# A nanobody against TusB, side chain by side chain

Our target was TusB, a sulfurtransferase complex subunit from Pseudaeromonas: MLYHIIHSPFEQCSLAQCLTRLRPGQDRLLLSRDAVIAAASPHWQAQLAALAVPVYVLAEDLAARGLNAGVGEVIDMAGFVELVAQQGNPLLWG

Our starting binder was a nanobody of 113 residues: QVQLQESGGGLVQAGGSLRLSCAASGNSISYYTIGWYRQAPGKEREFVAAIYKNGRTVYADSVKGRFTISRDNAKNTVYLQMNSLKPEDTAVYYCASKQDGYWGQGTQVTVSS

Predicted starting complex, target first:
């Protein structure tokens, strides 16, 4: 399952809830919009790095916010389209 | 799809160094995000370091400045250079592809005081 998070972890707990459900070897995590803040935040970086689950971060949303990812695989929109083509439609979480 | 085999573990005195290898077969290591994890007896497995497909690296706070993860695509291998080893680093070390969720068999690292 490709889980898609779009809300800031500082404004909503959708990321925290999603982390409890991720299954290694089965699930993948995509961060876009305000959720990309987690990839640049020290607390959330540590939790995301520890996952045995792939984490993807949308480059366009990082750039729009002036952020650099400290964790996760940074992908552009073409990479997102490729990911959906391979993994199926994402489940928006939150 | 990728098969991973750890090696390079052993017994070393505190302050010493070891280099672990994670050799890949069946596919190119460059297609995967590779992580190193470790598990001491009676403890949960903990994250050590990872290298992303684009070459970016990330480390657990407990190993920053002492451990270095690297990748050699020509040898299809990811390395973990461990310097300034402490008794607390004693564990079985595993490499894993984050995409596949599978672990190698592990390699024992023992650091004596």
């Amino acid at each position: 399952m490709l889980y898609h998070i779009i809300h800031s972890p500082f404004e909503q707990c959708s990321l925290a809830q999603c982390l409890t459900r991720l299954r290694p070897g089965q699930d993948r995590l995509l961060l876009s919009r305000d959720a990309v803040i987690a990839a640049a935040s020290p607390h959330w970086q540590a939790q995301l790095a520890a996952l045995a689950v792939p984490v993807y971060v949308l480059a366009e949303d990082l750039a729009a916010r002036g952020l650099n990812a400290g964790v996760g695989e940074v992908i552009d929109m073409a990479g997102f389209v490729e990911l959906v083509a391979q993994q199926g439609n994402p489940l928006l979480w939150g | 799809q990728v098969q991973l085999q750890e090696s390079g573990g052993g017994l070393v005195q505190a302050g010493g160094s070891l280099r672990l290898s994670c050799a890949a077969s069946g596919n190119s290591i460059s297609y995967y995000t590779i992580g190193w994890y470790r598990q001491a007896p009676g403890k949960e497995r903990e994250f050590v370091a990872a290298i992303y497909k684009n070459g970016r690296t990330v480390y657990a706070d407990s190993v920053k400045g002492r451990f270095t993860i690297s990748r050699d695509n020509a040898k299809n291998t990811v390395y973990l250079q461990m310097n300034s080893l402490k008794p607390e680093d004693t564990a079985v070390y595993y490499c894993a592809s984050k995409q596949d969720g599978y672990w190698g068999q592990g390699t024992q690292v023992t650091v004596s005081s």

The site took in the target's helix around Ala49, the loop from Ala52 to Pro54, another loop from Ala69 to Gly72, and the strand residues Arg28 and Glu73. Numbering runs sequentially along each chain, without an antibody scheme.

Every structure and outcome here was computed rather than measured, so real binding may differ. In each round, a script altered the best design so far, which I'll call the reference.

## Across the three binding loops

Round one put tyrosine in place of Thr33, isoleucine in place of Lys98 and phenylalanine in place of Gly101. On the target, Thr33 had hydrogen-bonded to Glu73 and Lys98 to the backbone of Ala49 and Leu51, while Gly101 grazed Pro24 and Gly25. Predicted affinity fell below the reference's. No reliable pose emerged, and we couldn't single out a culprit.

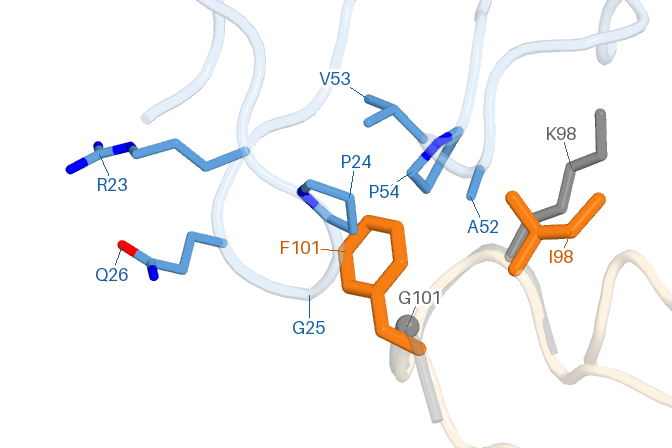
Isoleucine and phenylalanine in place of Lys98 and Gly101 near target Gly25 and Ala52, overlaid on the earlier pose, with old side chains gray, new ones orange and the target blue. Dashes in these pictures mark polar contacts in a single prediction; the description keeps to bonds found in a majority of the models.

Round two tried tyrosine in place of Arg56, a CDR2 residue that hydrogen-bonded to the target's backbone at Ala69 and Gly72. This binder was expected to attach less firmly. Its placement was uncertain; perhaps a rigid ring fitted that loop poorly.

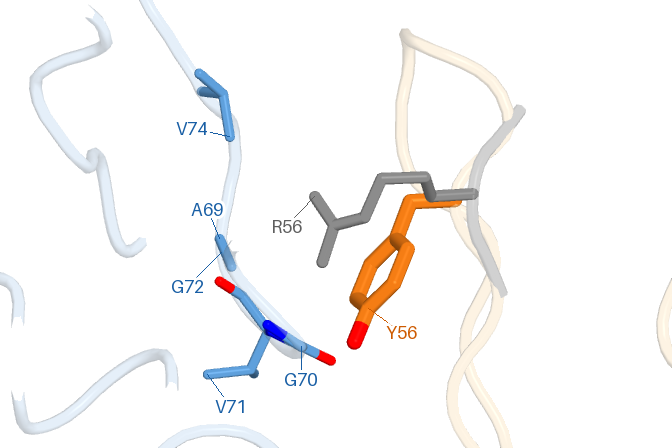
Tyrosine in place of Arg56, overlaid on the earlier pose beside target Ala69 to Gly72.

Round three put serine in place of Asp100, which brushed the target's Gly25 from CDR3. The substitution seemed not to matter for predicted binding, and wasn't kept. Serine made the same glancing contact, suggesting a peripheral position.

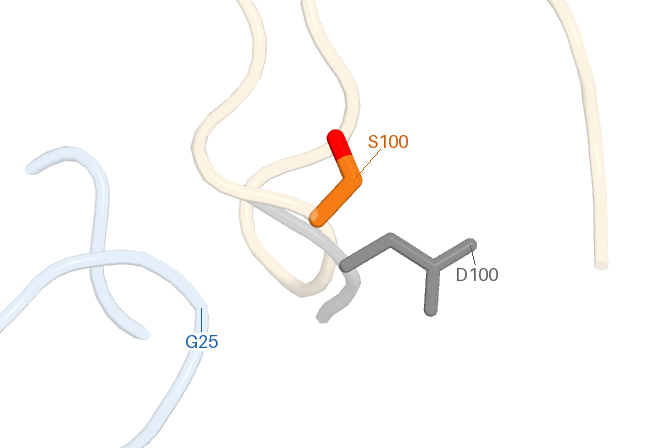
Serine in place of Asp100, near target Gly25.

Round four tested leucine in place of Thr33, the CDR1 partner of the target's Glu73. In the prediction, this variant performed worse than the reference. It had no dependable pose, plausibly because leucine lacks a hydroxyl to offer the carboxylate.

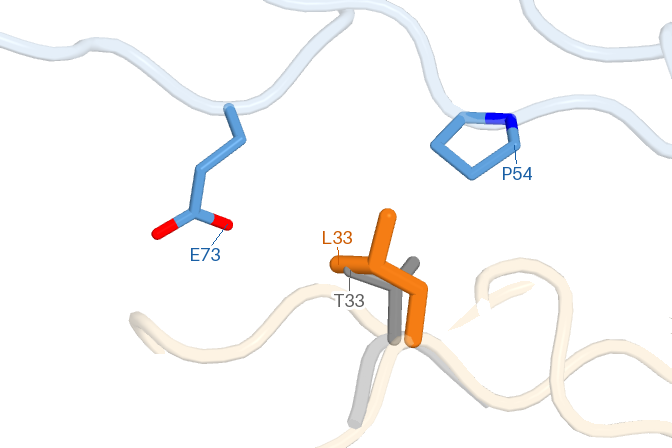
Leucine in place of Thr33, near target Pro54 and Glu73.

Round five combined valine in place of Arg56 with tyrosine in place of Lys98, replacing two hydrogen-bond donors to the target's backbone. Computed affinity increased, giving us a new reference. Val56 rested on the target's Gly70, while Tyr98 kept the bond to Ala49 and lay across Ala52, Val53 and Pro54. Framework Tyr37 gained bonds to the target's backbone at Ala50 and Ala52, although the binder's Thr33 and Tyr52 lost their hydrogen bonds. Covering a nonpolar patch with a ring may have helped, but neither substitution was tested alone.

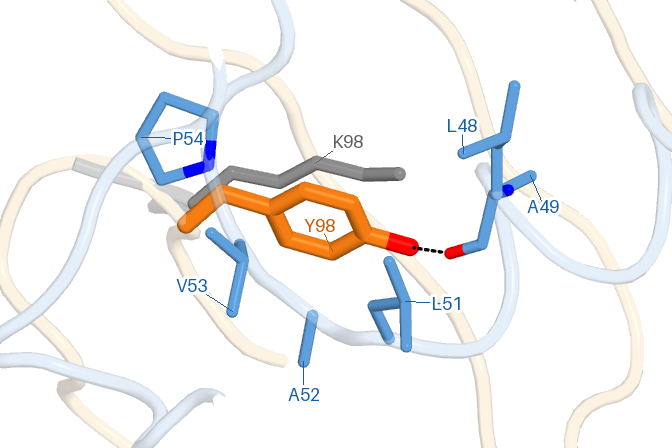
Tyrosine in place of Lys98, beside target Ala49 and Ala52 to Pro54.

## Around CDR2 and CDR3

Round six put serine in place of Asn54, which skimmed the target's Gly72 and Val74. The binder was predicted to hold more firmly, and we carried it forward. Serine found no lasting partner, so the contacts didn't explain the gain.

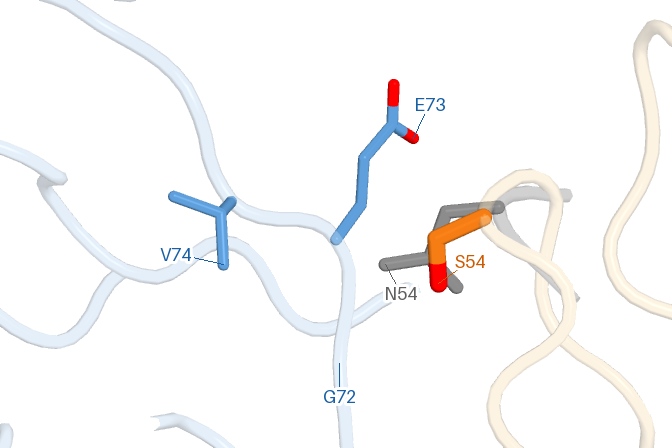
Serine in place of Asn54, near target Gly72 to Val74.

Round seven paired isoleucine in place of Val56, which sat on the target's Gly70, with leucine in place of Gly101, which just reached its Gly25. Together they seemed to hurt modelled binding badly. No clear pose remained; added bulk at either position could have been responsible.

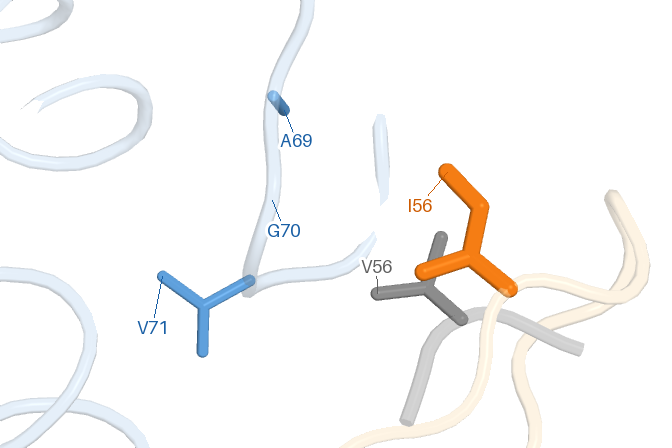
Isoleucine in place of Val56, beside target Ala69 to Val71.

Round eight brought asparagine in place of Tyr59, which grazed the target's Ala46, and threonine in place of Tyr98, which covered its Ala52 to Pro54. The variant was predicted to perform far worse than the reference. It couldn't be placed reliably. I'd suspect the missing Tyr98 ring, though the pairing left that open.

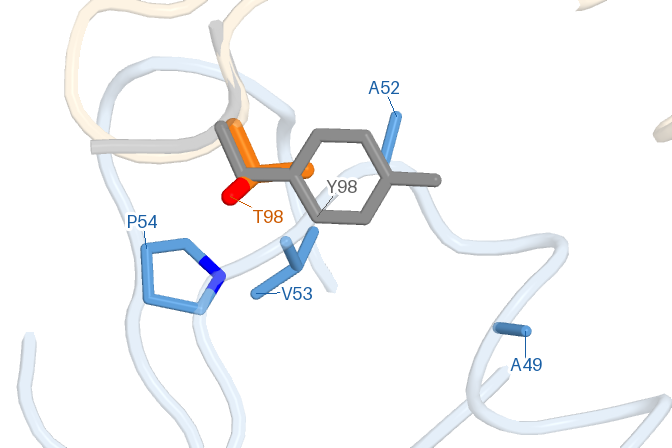
Threonine in place of Tyr98, near target Ala49 and Ala52 to Pro54.

Round nine put aspartate in place of Gln99, whose backbone hydrogen-bonded to the target's Arg28. Predicted affinity rose, and this became the reference. The bond was unchanged, so attraction between aspartate and arginine was only a possible explanation.

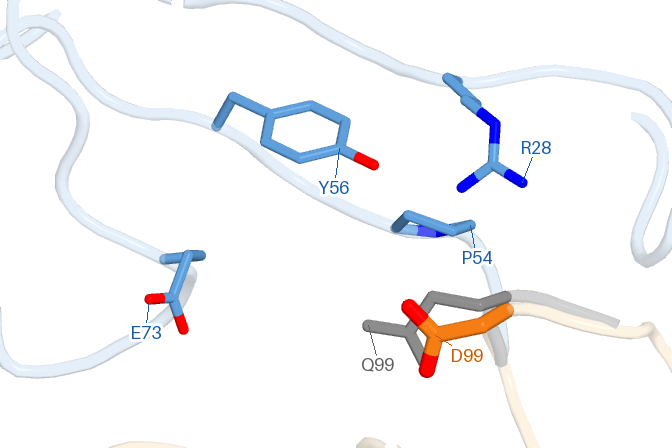
Aspartate in place of Gln99, near target Arg28 and Pro54.

Round ten tried tyrosine in place of Val58, which lay against the target's Ala49 and Val71. The binder was expected to attach about as firmly, so valine stayed. The ring also reached the target's Gln45 and Ala46, and CDR2 gained contacts with Glu73, but the binder's Val56 left Gly70. Gains and losses may have cancelled.

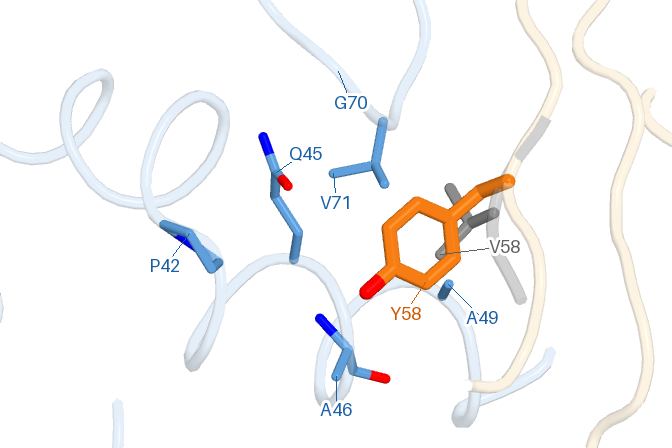
Tyrosine in place of Val58, beside target Gln45, Ala46, Ala49 and Val71.

## The region around the target's Glu73

Round eleven put asparagine in place of Tyr32, a CDR1 residue with no consistent target contact. This seemed to make no real difference to computed binding, and the reference stood. Asparagine found no partner either, which probably explained the indifference.

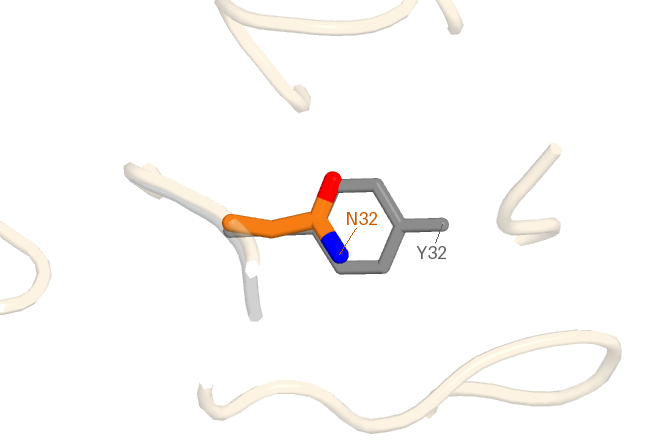
Asparagine in place of Tyr32, with no target residue close enough to draw.

Round twelve combined asparagine in place of Tyr32, serine in place of Lys53 and glutamine in place of Asp99. Tyr32 had been unengaged, Lys53 had leaned on the target's Glu73, and Asp99's backbone had bonded to its Arg28. The variant outperformed the reference in the prediction, and all three substitutions were kept. Now the binder's Ser53 and Thr33 each held Glu73 through both backbone and side chain, Asn32 brushed it, and Gln99 added packing against the target's Arg28 and Pro54. Hydroxyls and backbone amides suit a carboxylate, though this round alone couldn't assign credit.

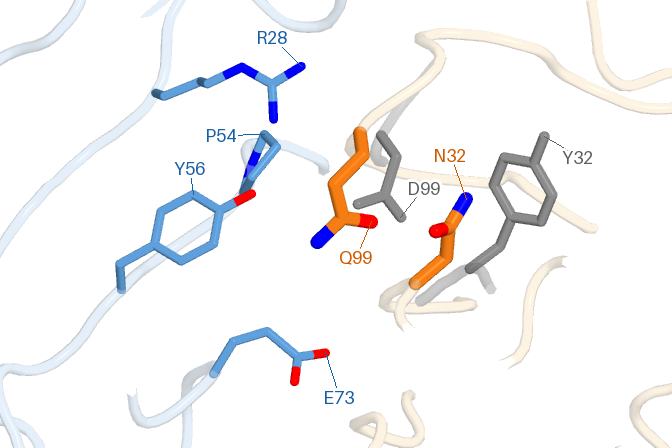
Glutamine in place of Asp99 and asparagine in place of Tyr32, near target Arg28, Pro54 and Glu73.

Round thirteen put aspartate in place of Tyr52, whose ring lay along the target's Val71, Gly72 and Glu73. Modelled affinity dropped sharply. There was no trustworthy pose, probably because the ring's packing was gone; repulsion from Glu73 may have added to that.

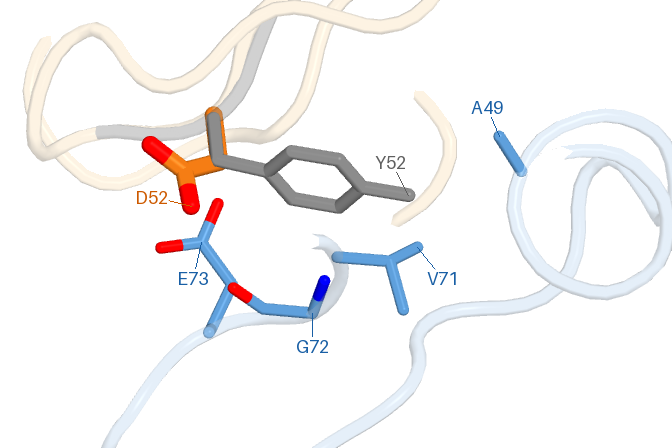
Aspartate in place of Tyr52, overlaid on the earlier pose beside target Val71 to Glu73.

Round fourteen tried serine in place of Thr33, whose backbone and hydroxyl both held the target's Glu73. The binder was predicted to attach much less firmly. Serine kept the side-chain bond but lost the backbone one. Threonine's methyl group may have steadied the loop, so that a hydroxyl alone wasn't enough.

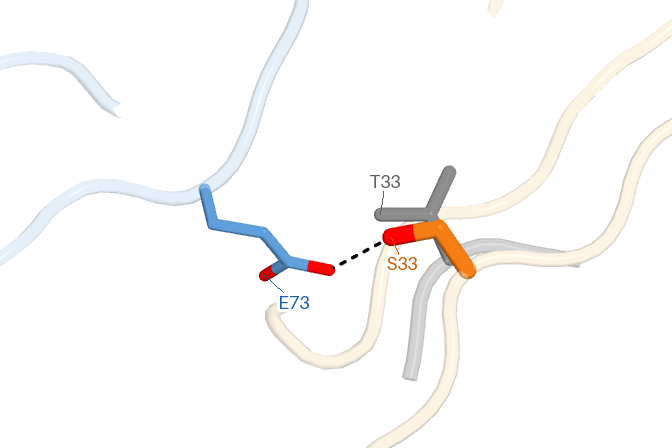
Serine in place of Thr33, beside target Glu73.

Round fifteen put lysine back in place of Ser53, the other hydroxyl on the target's Glu73. That seemed to hurt predicted binding. Lysine kept only the backbone bond, and the binder's Thr33 lost its own backbone bond. This isolated reversal suggested that serine had contributed in round twelve.

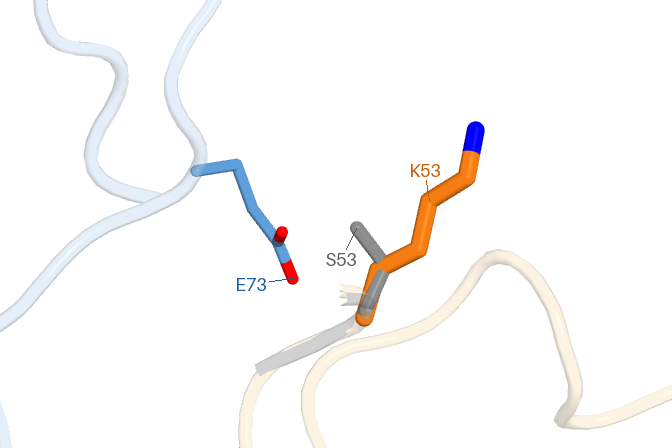
Lysine in place of Ser53, beside target Glu73.

Round sixteen paired glycine in place of Ser53 with lysine in place of Val56, changing partners of the target's Glu73 and Gly70. In the model, this variant fared far worse than the reference. Lys56 bonded to the target's backbone at Ala69 and Gly72, but Glu73 lost the serine hydroxyl and its bonds to the binder's Thr33. Those losses likely outweighed the gains, whichever substitution drove the result.

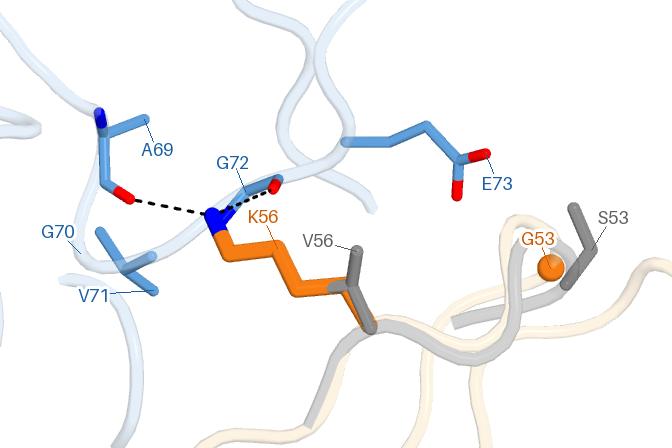
Glycine and lysine in place of Ser53 and Val56 near target Ala69 to Glu73, with the old binder overlaid on the new pose.

## Along the target's loops

Round seventeen put aspartate in place of Tyr98, which bonded to the target's Ala49 backbone and covered Ala52 to Pro54. Expected affinity decreased steeply. No convincing pose emerged; a short, charged side chain was presumably a poor match for that nonpolar patch.

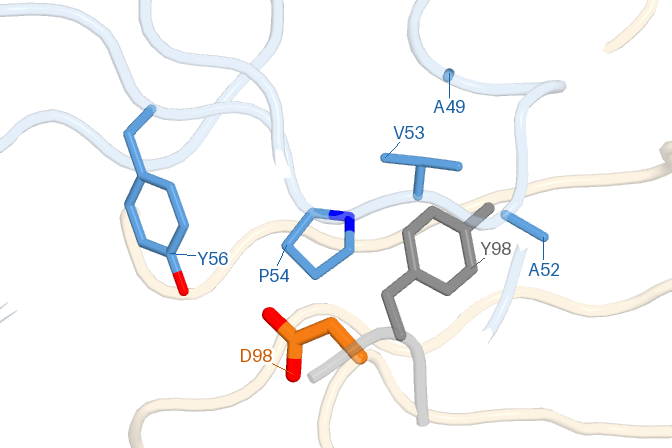
Aspartate in place of Tyr98, overlaid on the earlier pose near target Ala49 and Ala52 to Pro54.

Round eighteen tried serine in place of Tyr52, the ring against the target's Val71 to Glu73. The binder was predicted to hold far less firmly. Its pose was unresolved, suggesting that a small hydroxyl side chain couldn't stand in for the ring.

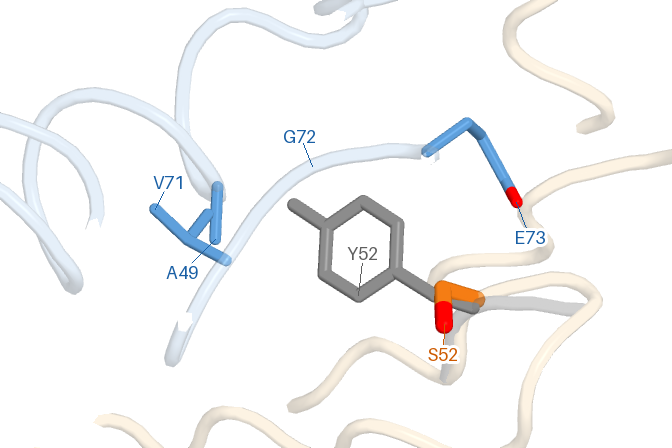
Serine in place of Tyr52, overlaid on the earlier pose beside target Val71 to Glu73.

Round nineteen put alanine in place of Tyr52, facing that same stretch. This seemed to damage computed binding severely, again without a settled pose. Charged, polar and nonpolar replacements had all lost heavily, pointing to the missing ring surface as the likely common cause.

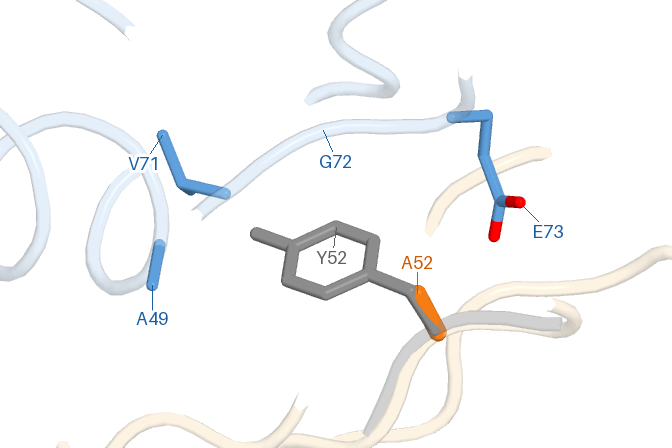
Alanine in place of Tyr52, overlaid on the earlier pose beside target Val71 to Glu73.

## The whole interface

The best design came from round twelve and was predicted to bind far better than the start. It carried the new residues Asn32, Ser53, Ser54, Val56 and Tyr98: QVQLQESGGGLVQAGGSLRLSCAASGNSISYNTIGWYRQAPGKEREFVAAIYSSGVTVYADSVKGRFTISRDNAKNTVYLQMNSLKPEDTAVYYCASYQDGYWGQGTQVTVSS

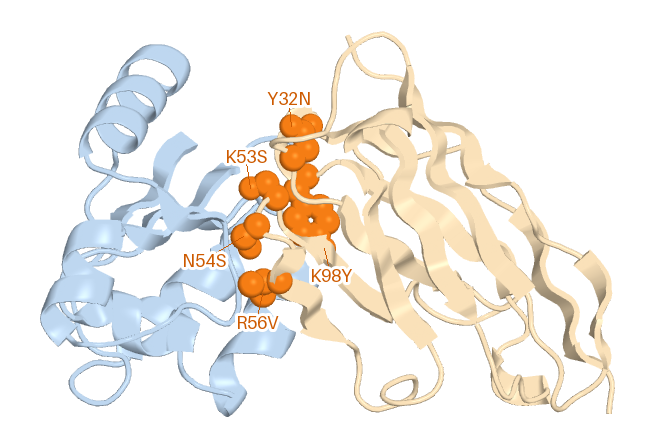
The final complex, with the target pale blue, the binder pale orange and side chains differing from the start as orange spheres.

So what did this target want from a binder? The predictions favored threonine at binder position 33 and serine at 53, holding the target's Glu73 with hydroxyls and backbone together. They favored tyrosines at 52 and 98, each spread along a target loop. Around these, valines at 56 and 58 supplied compact packing, the backbone at 99 met the target's Arg28, and framework Tyr37, Phe47 and Trp103 covered its Ala49, Ala50 and Ala52.

They argued against shrinking either of those loop tyrosines, replacing Thr33 even with serine, or putting lysine at 53. Less certainly, since most of the evidence came from paired substitutions, they also discouraged anything larger than valine at 56.